The binder covered a surface of short helices and connecting loops on a DUF2789 domain-containing protein from Pseudomonadota, where aromatic and aliphatic side chains lay among polar and charged ones.

Target sequence: METQFHTMENLFLQLGLKNDAYAIRRFIEIHRLQDDENIEDALFWSPNQAAFLRECLTADSDWAEVVDQLSAQLRV

Starting antibody Fv: VH: QVQLVQSGAEVKKPGSSVKVSCKASGYTFSDYFIHWVRQAPGQGLEWMGEIFPKDDDTDYNQRFKGRVTITADESTSTAYMELSSLRSEDTAVYYCARGAKSVHLLFDIWGQGTLVTVSS VL: DIVMTQTPLSLSVTPGQPASISCRSSQSLVTLFGITFLHWYLQKPGQSPQLLIYEVSDRASGVPDRFSGSGSGTDFTLKISRVEAEDVGVYYCMQATRSPPTFGQGTKLEIK

Co-folded model of the target and the binder:
Amino acid sequence: METQFHTMENLFLQLGLKNDAYAIRRFIEIHRLQDDENIEDALFWSPNQAAFLRECLTADSDWAEVVDQLSAQLRV
Amino acid sequence: QVQLVQSGAEVKKPGSSVKVSCKASGYTFSDYFIHWVRQAPGQGLEWMGEIFPKDDDTDYNQRFKGRVTITADESTSTAYMELSSLRSEDTAVYYCARGAKSVHLLFDIWGQGTLVTVSS
Amino acid sequence: DIVMTQTPLSLSVTPGQPASISCRSSQSLVTLFGITFLHWYLQKPGQSPQLLIYEVSDRASGVPDRFSGSGSGTDFTLKISRVEAEDVGVYYCMQATRSPPTFGQGTKLEIK
Repeated sequence: METQFHTMENLFLQLGLKNDAYAIRRFIEIHRLQDDENIEDALFWSPNQAAFLRECLTADSDWAEVVDQLSAQLRV
Repeated sequence: QVQLVQSGAEVKKPGSSVKVSCKASGYTFSDYFIHWVRQAPGQGLEWMGEIFPKDDDTDYNQRFKGRVTITADESTSTAYMELSSLRSEDTAVYYCARGAKSVHLLFDIWGQGTLVTVSS
Repeated sequence: DIVMTQTPLSLSVTPGQPASISCRSSQSLVTLFGITFLHWYLQKPGQSPQLLIYEVSDRASGVPDRFSGSGSGTDFTLKISRVEAEDVGVYYCMQATRSPPTFGQGTKLEIK
């Protein structure tokens, strides 16, 4: 792929979710984080989805940036 | 309690259409995918398609494209599957199933099934 | 479409003995850093399917711990440590890593 690999679309693909722009917006509309809730701890994830998100956040990786972006959008 | 209740058995002639209903209760209908899966007698399971009721976003198994239409009515919490141009090989039990909230292709609740018999 | 192949197609087991069911995919179900969406369903006689194991190895709510799943890549296994009479039925694996989701042909479990 000629474009950046660490994208919201690719994050959703890794999570096993529909990953087009419409599906991502829909996911964000349905799922909300409380102000003090970490994204990896949200109850709507499966245990393996949560573990993947934790790995993304602890690896100090480009994935951490994408996950933080999603976290911010789930709070609005 | 969460449940999906389907319409009763149907007997159809080849070339006709059938519309099966799936009424949801015990959860927020518009927030979950509904899937349709069929099972021919003595056979395995075959995914037909899905709908997200809030926005009517659908996807179909290419095998059924052109013959299957999946719809949803939020006001009655009911999904529908219509299969047209019926053939004898369409004789099967048709199930609706709910996709899990963040793993939408994980079918956590199933309806009781609807037998559709297609015979001349 | 990804073809899912189960072996054996039929299994007859004495109560209290273990059972093992194999499920093989025509393509790898591994994503780069993600999860393997390989699920197991049980269809008891005269009933609709019910979720048993999701994401290779996680038990659905209410499923006894005598059921376990394992595997990776193309090879997956469902094990029952001690078969009970209530376990009779047809077991299906399903991949949901690639659309369309596809099922194995089923493994019928019977009591000897």

Residues were numbered sequentially along each chain, without an antibody numbering scheme. All structures and binding outcomes came from computation, and none was measured.

## Mutant 1

Heavy D55->E lengthened an acidic side chain in CDR-H2. The starting antibody had no reliable placement on the target, so the aspartate's contacts were unknown. The mutation was computed to be unfavorable and was dropped. The mutant could not be placed either, leaving the result unexplained.

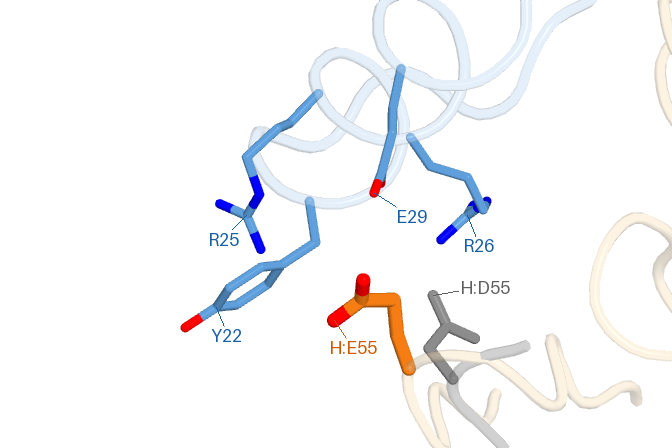
Heavy D55->E, with the old side chain in gray, the new one in orange, and target Y22, R25, R26 and E29 in blue. The close-ups each come from a single predicted structure, whose polar contacts are dashed; only those that persist from model to model count as bonds in the text.

## Mutant 2

Heavy K101->M / light I35->L altered CDR-H3 and CDR-L1, again at residues without assignable contacts. By the model, this mutant was more likely to bind, and it became the parent sequence. A defined complex emerged, with heavy M101 against target I30 and H31, and light L35 against target N48 and F52. Removing a charge beside a nonpolar residue, moving a side-chain branch, or both may have improved the fit.

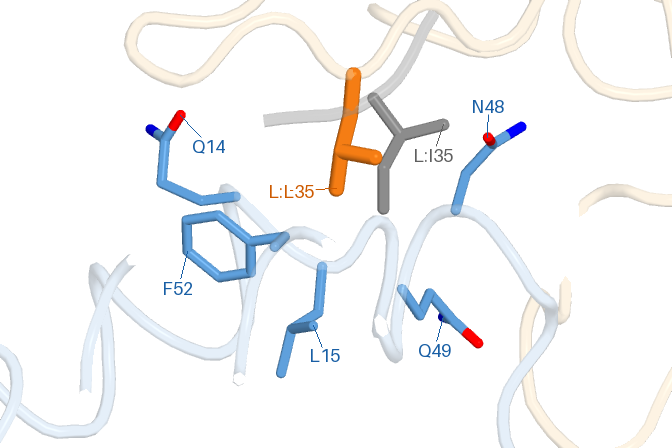
Light I35->L with target Q14, L15, N48, Q49 and F52.

## Mutant 3

Heavy L105->Y replaced a CDR-H3 leucine that made no consistent target contact. It was predicted to improve binding and was kept. The tyrosine also lacked a stable partner, but heavy H104 gained a backbone-to-backbone hydrogen bond with target G16 and packing against L17, while heavy M101 left target I30. The benefit was probably indirect, through the shape of the loop.

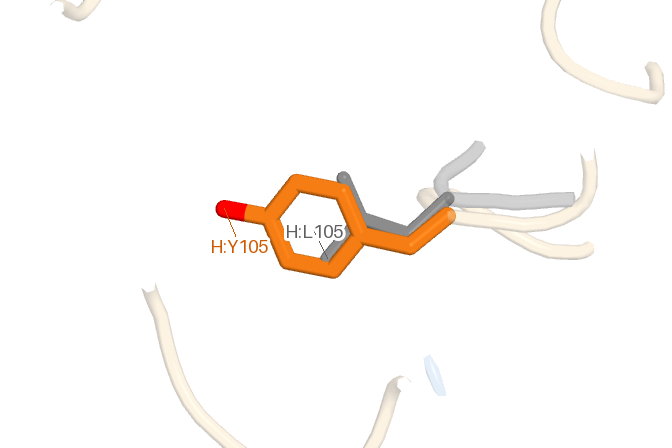
Heavy L105->Y, with no target residue near enough to draw.

## Mutant 4

In heavy S102->V / light E55->Y, the CDR-H3 serine had rested against target W45 and made a backbone hydrogen bond to Q49. The CDR-L2 glutamate had hydrogen-bonded to target S46 and N48. The pair was computed to be strongly unfavorable and was discarded. The antibody no longer docked reliably. Replacing a hydrogen-bonding carboxylate with a bulky ring was a plausible cause, although neither mutation was isolated.

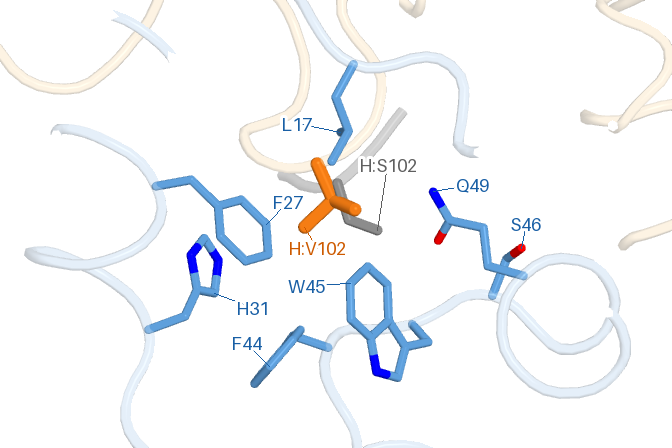
Heavy S102->V with target residues including W45, S46 and Q49.

## Mutant 5

Light T31->R put a long, basic side chain where a CDR-L1 threonine had touched target Q14. Predicted binding was essentially unchanged, and the parent sequence stayed. The arginine reached target L13 as well as Q14, and light L32 gained target F5, but light F33 lost target W63. These shifts may have offset one another.

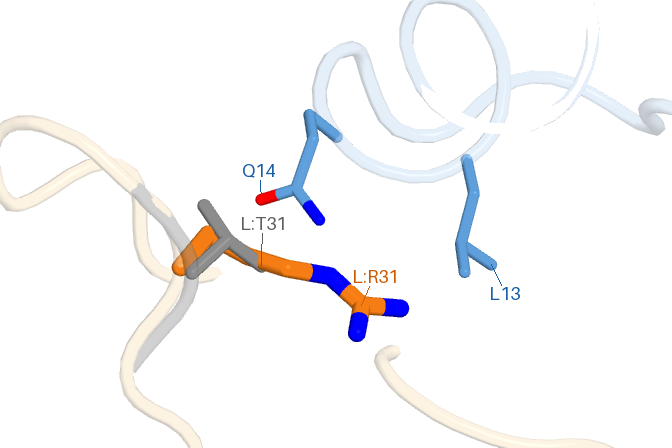
Light T31->R with target L13 and Q14.

## Mutant 6

Heavy S102->N exchanged the serine contacting target W45 and Q49 for a larger polar residue. The mutation was computed to be neutral and was not adopted. The backbone hydrogen bond to target Q49 survived, as it could with many side chains. Packing on target W45 disappeared, as did that of light F33 on target W63, apparently at little cost.

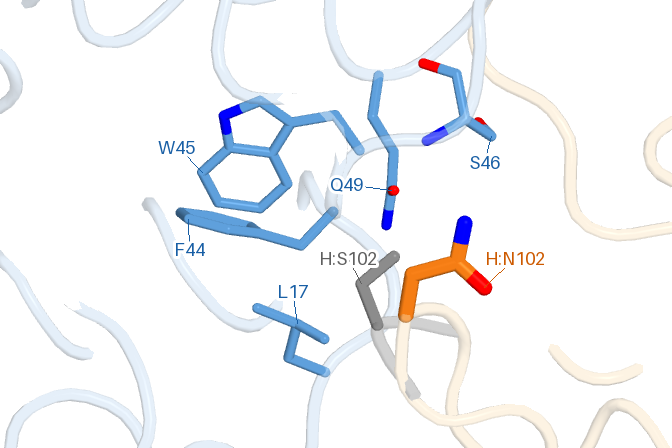
Heavy S102->N with target L17, F44, W45, S46 and Q49.

## Mutant 7

Heavy D31->S / heavy F33->T / light D58->G shortened side chains in CDR-H1 and CDR-L2. Heavy D31 had no regular partner, heavy F33 lay against target K18, and light D58 hydrogen-bonded to target N48. The combination was predicted to impair binding and was set aside. Both contacts vanished, along with the salt bridge from heavy E50 to target K18, and the new serine only grazed target I30. A looser hold on target K18 and N48 may have outweighed new packing on I30 and L15.

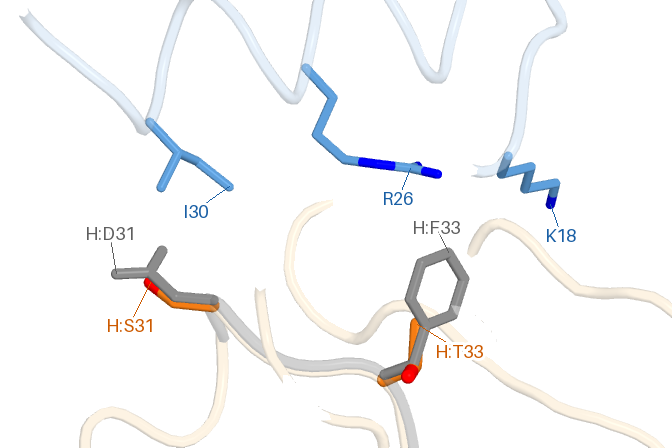
Heavy D31->S / heavy F33->T with target K18, R26 and I30.

## Mutant 8

Heavy D31->N / light E55->Y changed an aspartate without lasting contacts and the glutamate bonded to target S46 and N48. The model made this mutant far less likely to bind, and it was rejected. No dependable complex formed. Sharing this result with mutant 4 pointed to light E55->Y, although it was never tested alone.

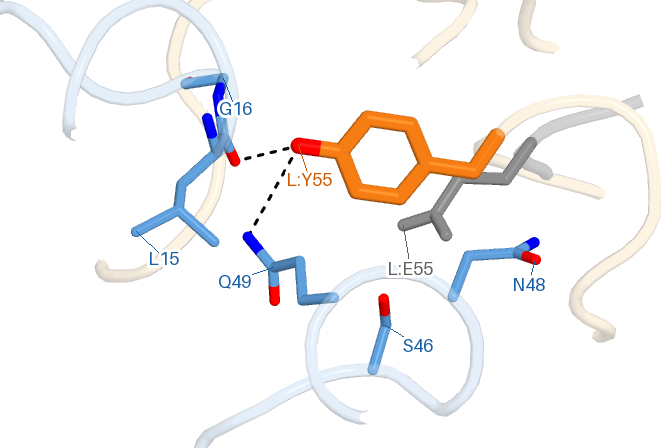
Light E55->Y with target L15, G16, S46, N48 and Q49.

## Mutant 9

Heavy F52->R replaced a CDR-H2 ring that lay against target R26 and I30. It was predicted to impair binding severely and was dropped. The arginine only brushed target Y22 and A23. Target R26 lost its salt bridge with heavy D57 and sat near the like charge of heavy K54. An added positive charge probably suited this basic patch poorly.

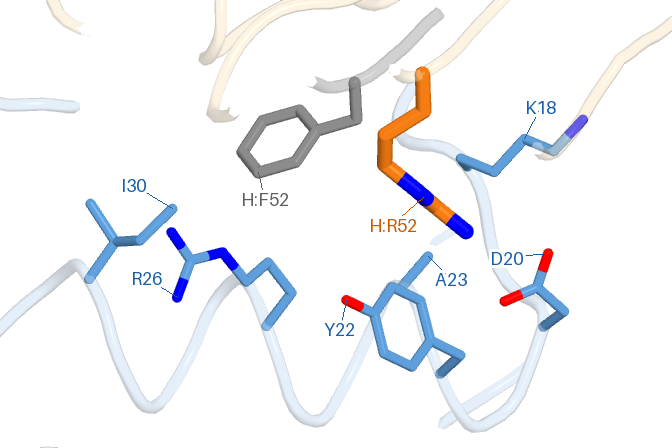
Heavy F52->R with target residues including Y22, A23, R26 and I30.

## Mutant 10

Heavy T58->I / light E55->D altered a CDR-H2 threonine at the edge of target K18 and shortened the glutamate that engaged target S46 and N48. Computed to be highly unfavorable, the pair was not kept. The isoleucine found no stable partner, and the aspartate reached target N48 but not S46. Heavy H104 lost target G16 and L17, although heavy M101 gained packing. Glutamate's reach may have mattered beyond its charge, but the heavy mutation could also have contributed.

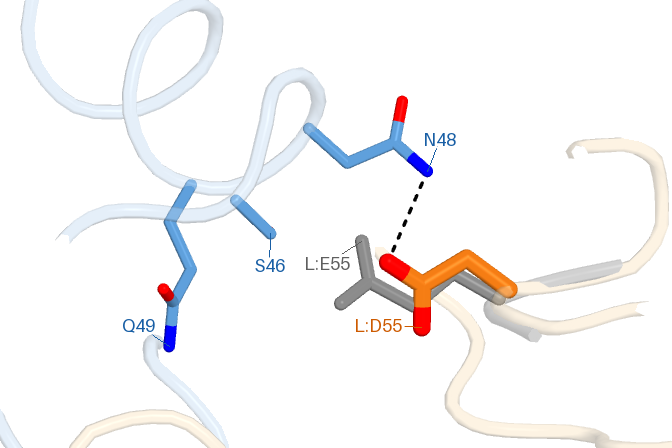
Light E55->D with target S46, N48 and Q49.

## Mutant 11

Heavy F52->Q substituted a neutral amide for the ring contacting target R26 and I30. The mutant was less likely to bind, by the model, so the parent sequence stood. Glutamine kept target R26 but not I30, and heavy D55 and D57 lost target Y22. A flexible polar chain probably supported this patch less well than a flat ring.

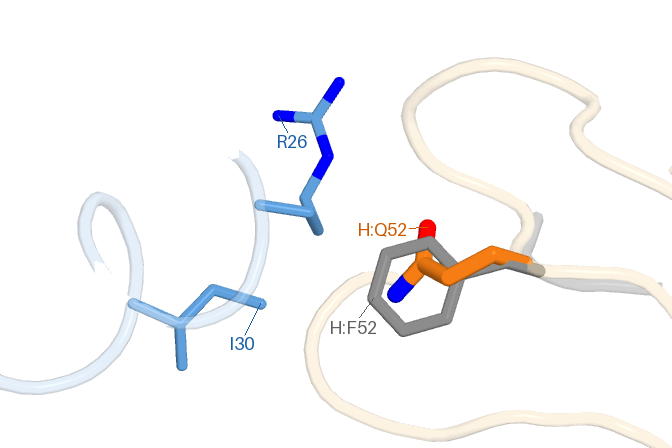
Heavy F52->Q with target R26 and I30.

## Mutant 12

Heavy F33->E / heavy S102->V / light T31->R spanned three loops. On the target, the phenylalanine had touched K18, the serine W45 and Q49, and the threonine Q14. The set was computed to be favorable and became the parent sequence.

Heavy V102 packed against target W45 and S46 and kept the backbone bond to Q49. Light R31 lay along target L13 and Q14, hydrogen-bonding to the L13 backbone. Heavy E33 only skimmed target K18, though their charges were complementary. Heavy M101 took over target I30 from heavy F52, and heavy D55 lost target Y22. No single mutation could be credited, but the valine was evidently tolerated, further implicating light E55->Y in mutant 4.

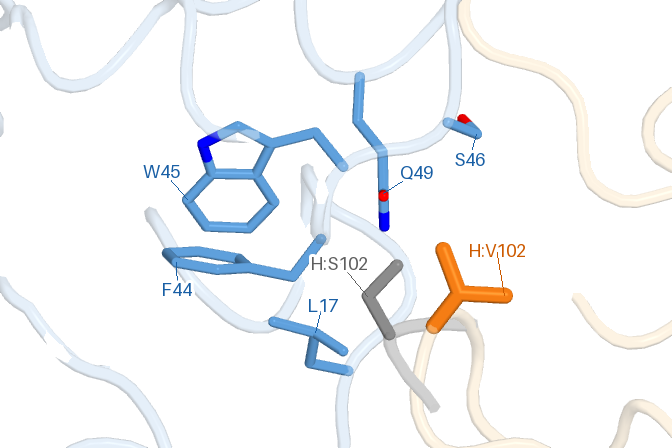
Heavy S102->V with target L17, F44, W45, S46 and Q49.

## Mutant 13

Heavy V102->G removed the side chain resting on target W45 and S46. This was predicted to impair binding greatly, and valine was retained. The backbone bond to target Q49 persisted without the packing. Because asparagine had shed the W45 contact harmlessly, glycine's cost probably also reflected an empty space or a more flexible loop.

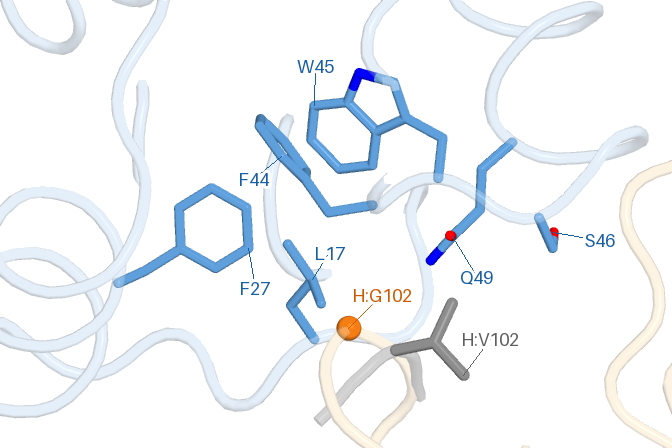
Heavy V102->G with target residues including W45, S46 and Q49.

## Mutant 14

Heavy F52->H / light L35->I changed the ring on target R26 and reverted the leucine touching target L15, N48 and F52. The pair was computed to be unfavorable and was discarded. Histidine still lay against target R26 and added a hydrogen bond to it, whereas isoleucine contacted only target N48 and Q49. Losing nonpolar packing on target L15 and F52 was a possible cause, not separable from the histidine's effect.

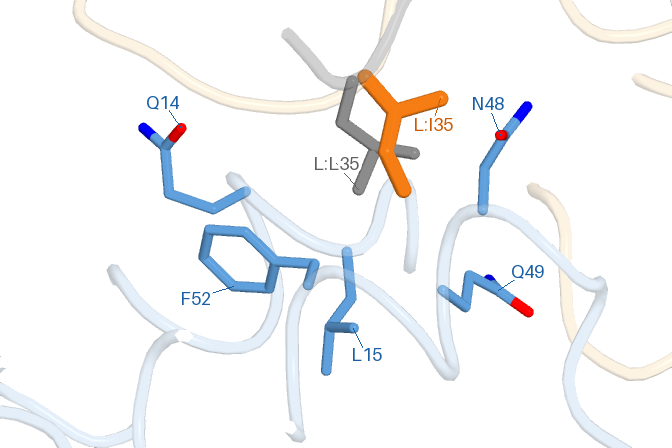
Light L35->I with target Q14, L15, N48, Q49 and F52.

## Mutant 15

In heavy D55->Q / light F33->I, the aspartate had formed a salt bridge with target R26, and the CDR-L1 ring had covered target F52, E55 and C56. By the model, the mutant was much less likely to bind, and it was dropped. Glutamine made no lasting contact. Isoleucine met target F52 and W63 and made a backbone hydrogen bond to Q14, while light R31 lost its bond to target L13. Both the missing charge and the missing ring may have contributed.

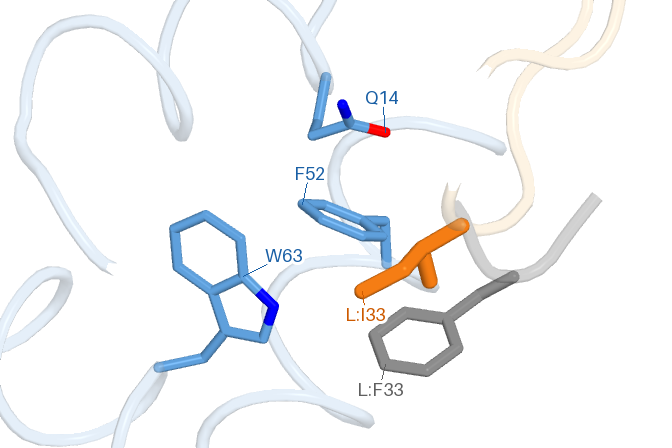
Light F33->I, with the old binder overlaid on the new pose, and target Q14, F52 and W63.

## Mutant 16

Heavy E33->Y / light R31->V / light L35->N replaced the glutamate near target K18, the arginine on target L13 and Q14, and the leucine on target L15, N48 and F52. The combination was computed to be strongly unfavorable and was not carried forward. Tyrosine and valine made only marginal contacts, asparagine hydrogen-bonded to target Q14 instead of the leucine's partners, and light F33 lost target E55 and C56. The new polar bonds apparently did not repay the lost CDR-L1 packing, although the mutations were not separated.

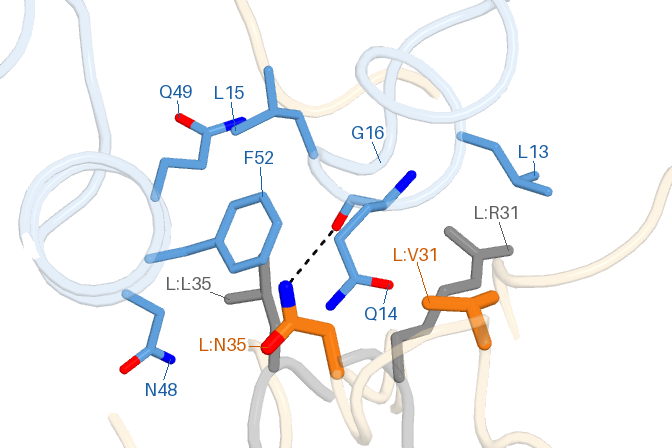
Light R31->V / light L35->N with target residues including L13, Q14, L15, N48 and F52.

## Mutant 17

Light F33->Y added a hydroxyl to the ring covering target F52, E55 and C56. The mutant was about as likely to bind, by the model, and the parent sequence remained. Tyrosine made the same contacts, suggesting that the ring did the work.

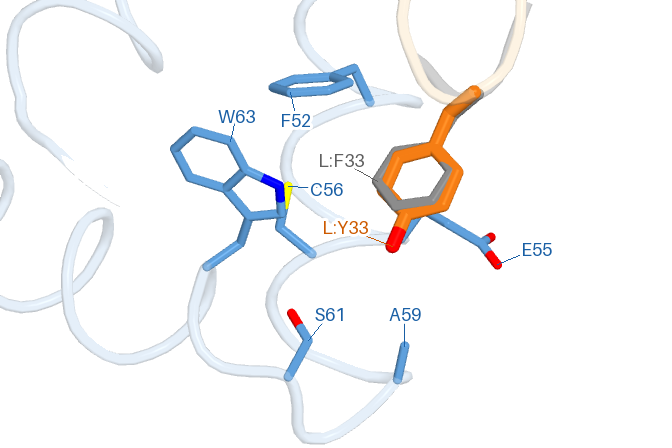
Light F33->Y with target residues including F52, E55, C56 and W63.

## Mutant 18

Heavy F52->Y added a hydroxyl to the ring against target R26. It was predicted neither to improve nor to impair binding and was not adopted. The contact persisted, consistent with a preference for a six-membered aromatic ring here.

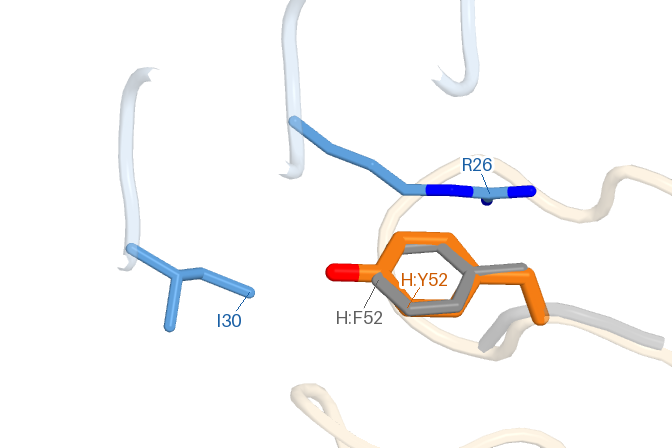
Heavy F52->Y with target R26 and I30.

## Final design and target preferences

Mutant 12 was the best design and, by the model, far more likely to bind than the starting antibody, with a confidently predicted interface. It carried heavy F33->E / K101->M / S102->V / L105->Y and light T31->R / I35->L.

Final sequence: VH: QVQLVQSGAEVKKPGSSVKVSCKASGYTFSDYEIHWVRQAPGQGLEWMGEIFPKDDDTDYNQRFKGRVTITADESTSTAYMELSSLRSEDTAVYYCARGAMVVHYLFDIWGQGTLVTVSS VL: DIVMTQTPLSLSVTPGQPASISCRSSQSLVRLFGLTFLHWYLQKPGQSPQLLIYEVSDRASGVPDRFSGSGSGTDFTLKISRVEAEDVGVYYCMQATRSPPTFGQGTKLEIK

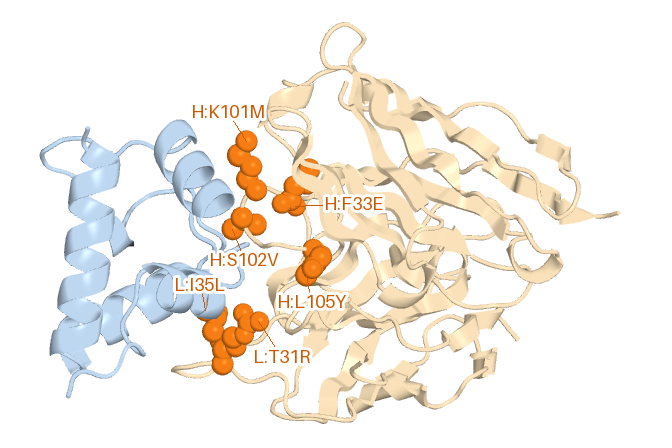
The final complex, with the target in pale blue, the binder in pale orange, and side chains differing from the start as orange spheres.

On the heavy chain, the predictions favored acidic E50, D55, D57 and D59 around target K18 and R26, with phenylalanine or tyrosine at heavy 52. In CDR-H3, they favored nonpolar M101 and V102 against target I30 and W45, backbone hydrogen bonds to target G16 and Q49, and heavy Y105 as a probable loop support.

On the light chain, they favored phenylalanine or tyrosine at 33 and leucine at 35 around target F52, and glutamate at 55 to reach both target S46 and N48. Light R31, L32 and F37 covered target L13 to G16, although the arginine was neutral when introduced alone.

The predictions argued most directly against arginine or glutamine at heavy 52 and glycine at heavy 102. On the weaker evidence of combined mutations, they also disfavored tyrosine or aspartate at light 55, isoleucine or asparagine at light 35, and removal of the heavy 55 charge or the light 33 ring.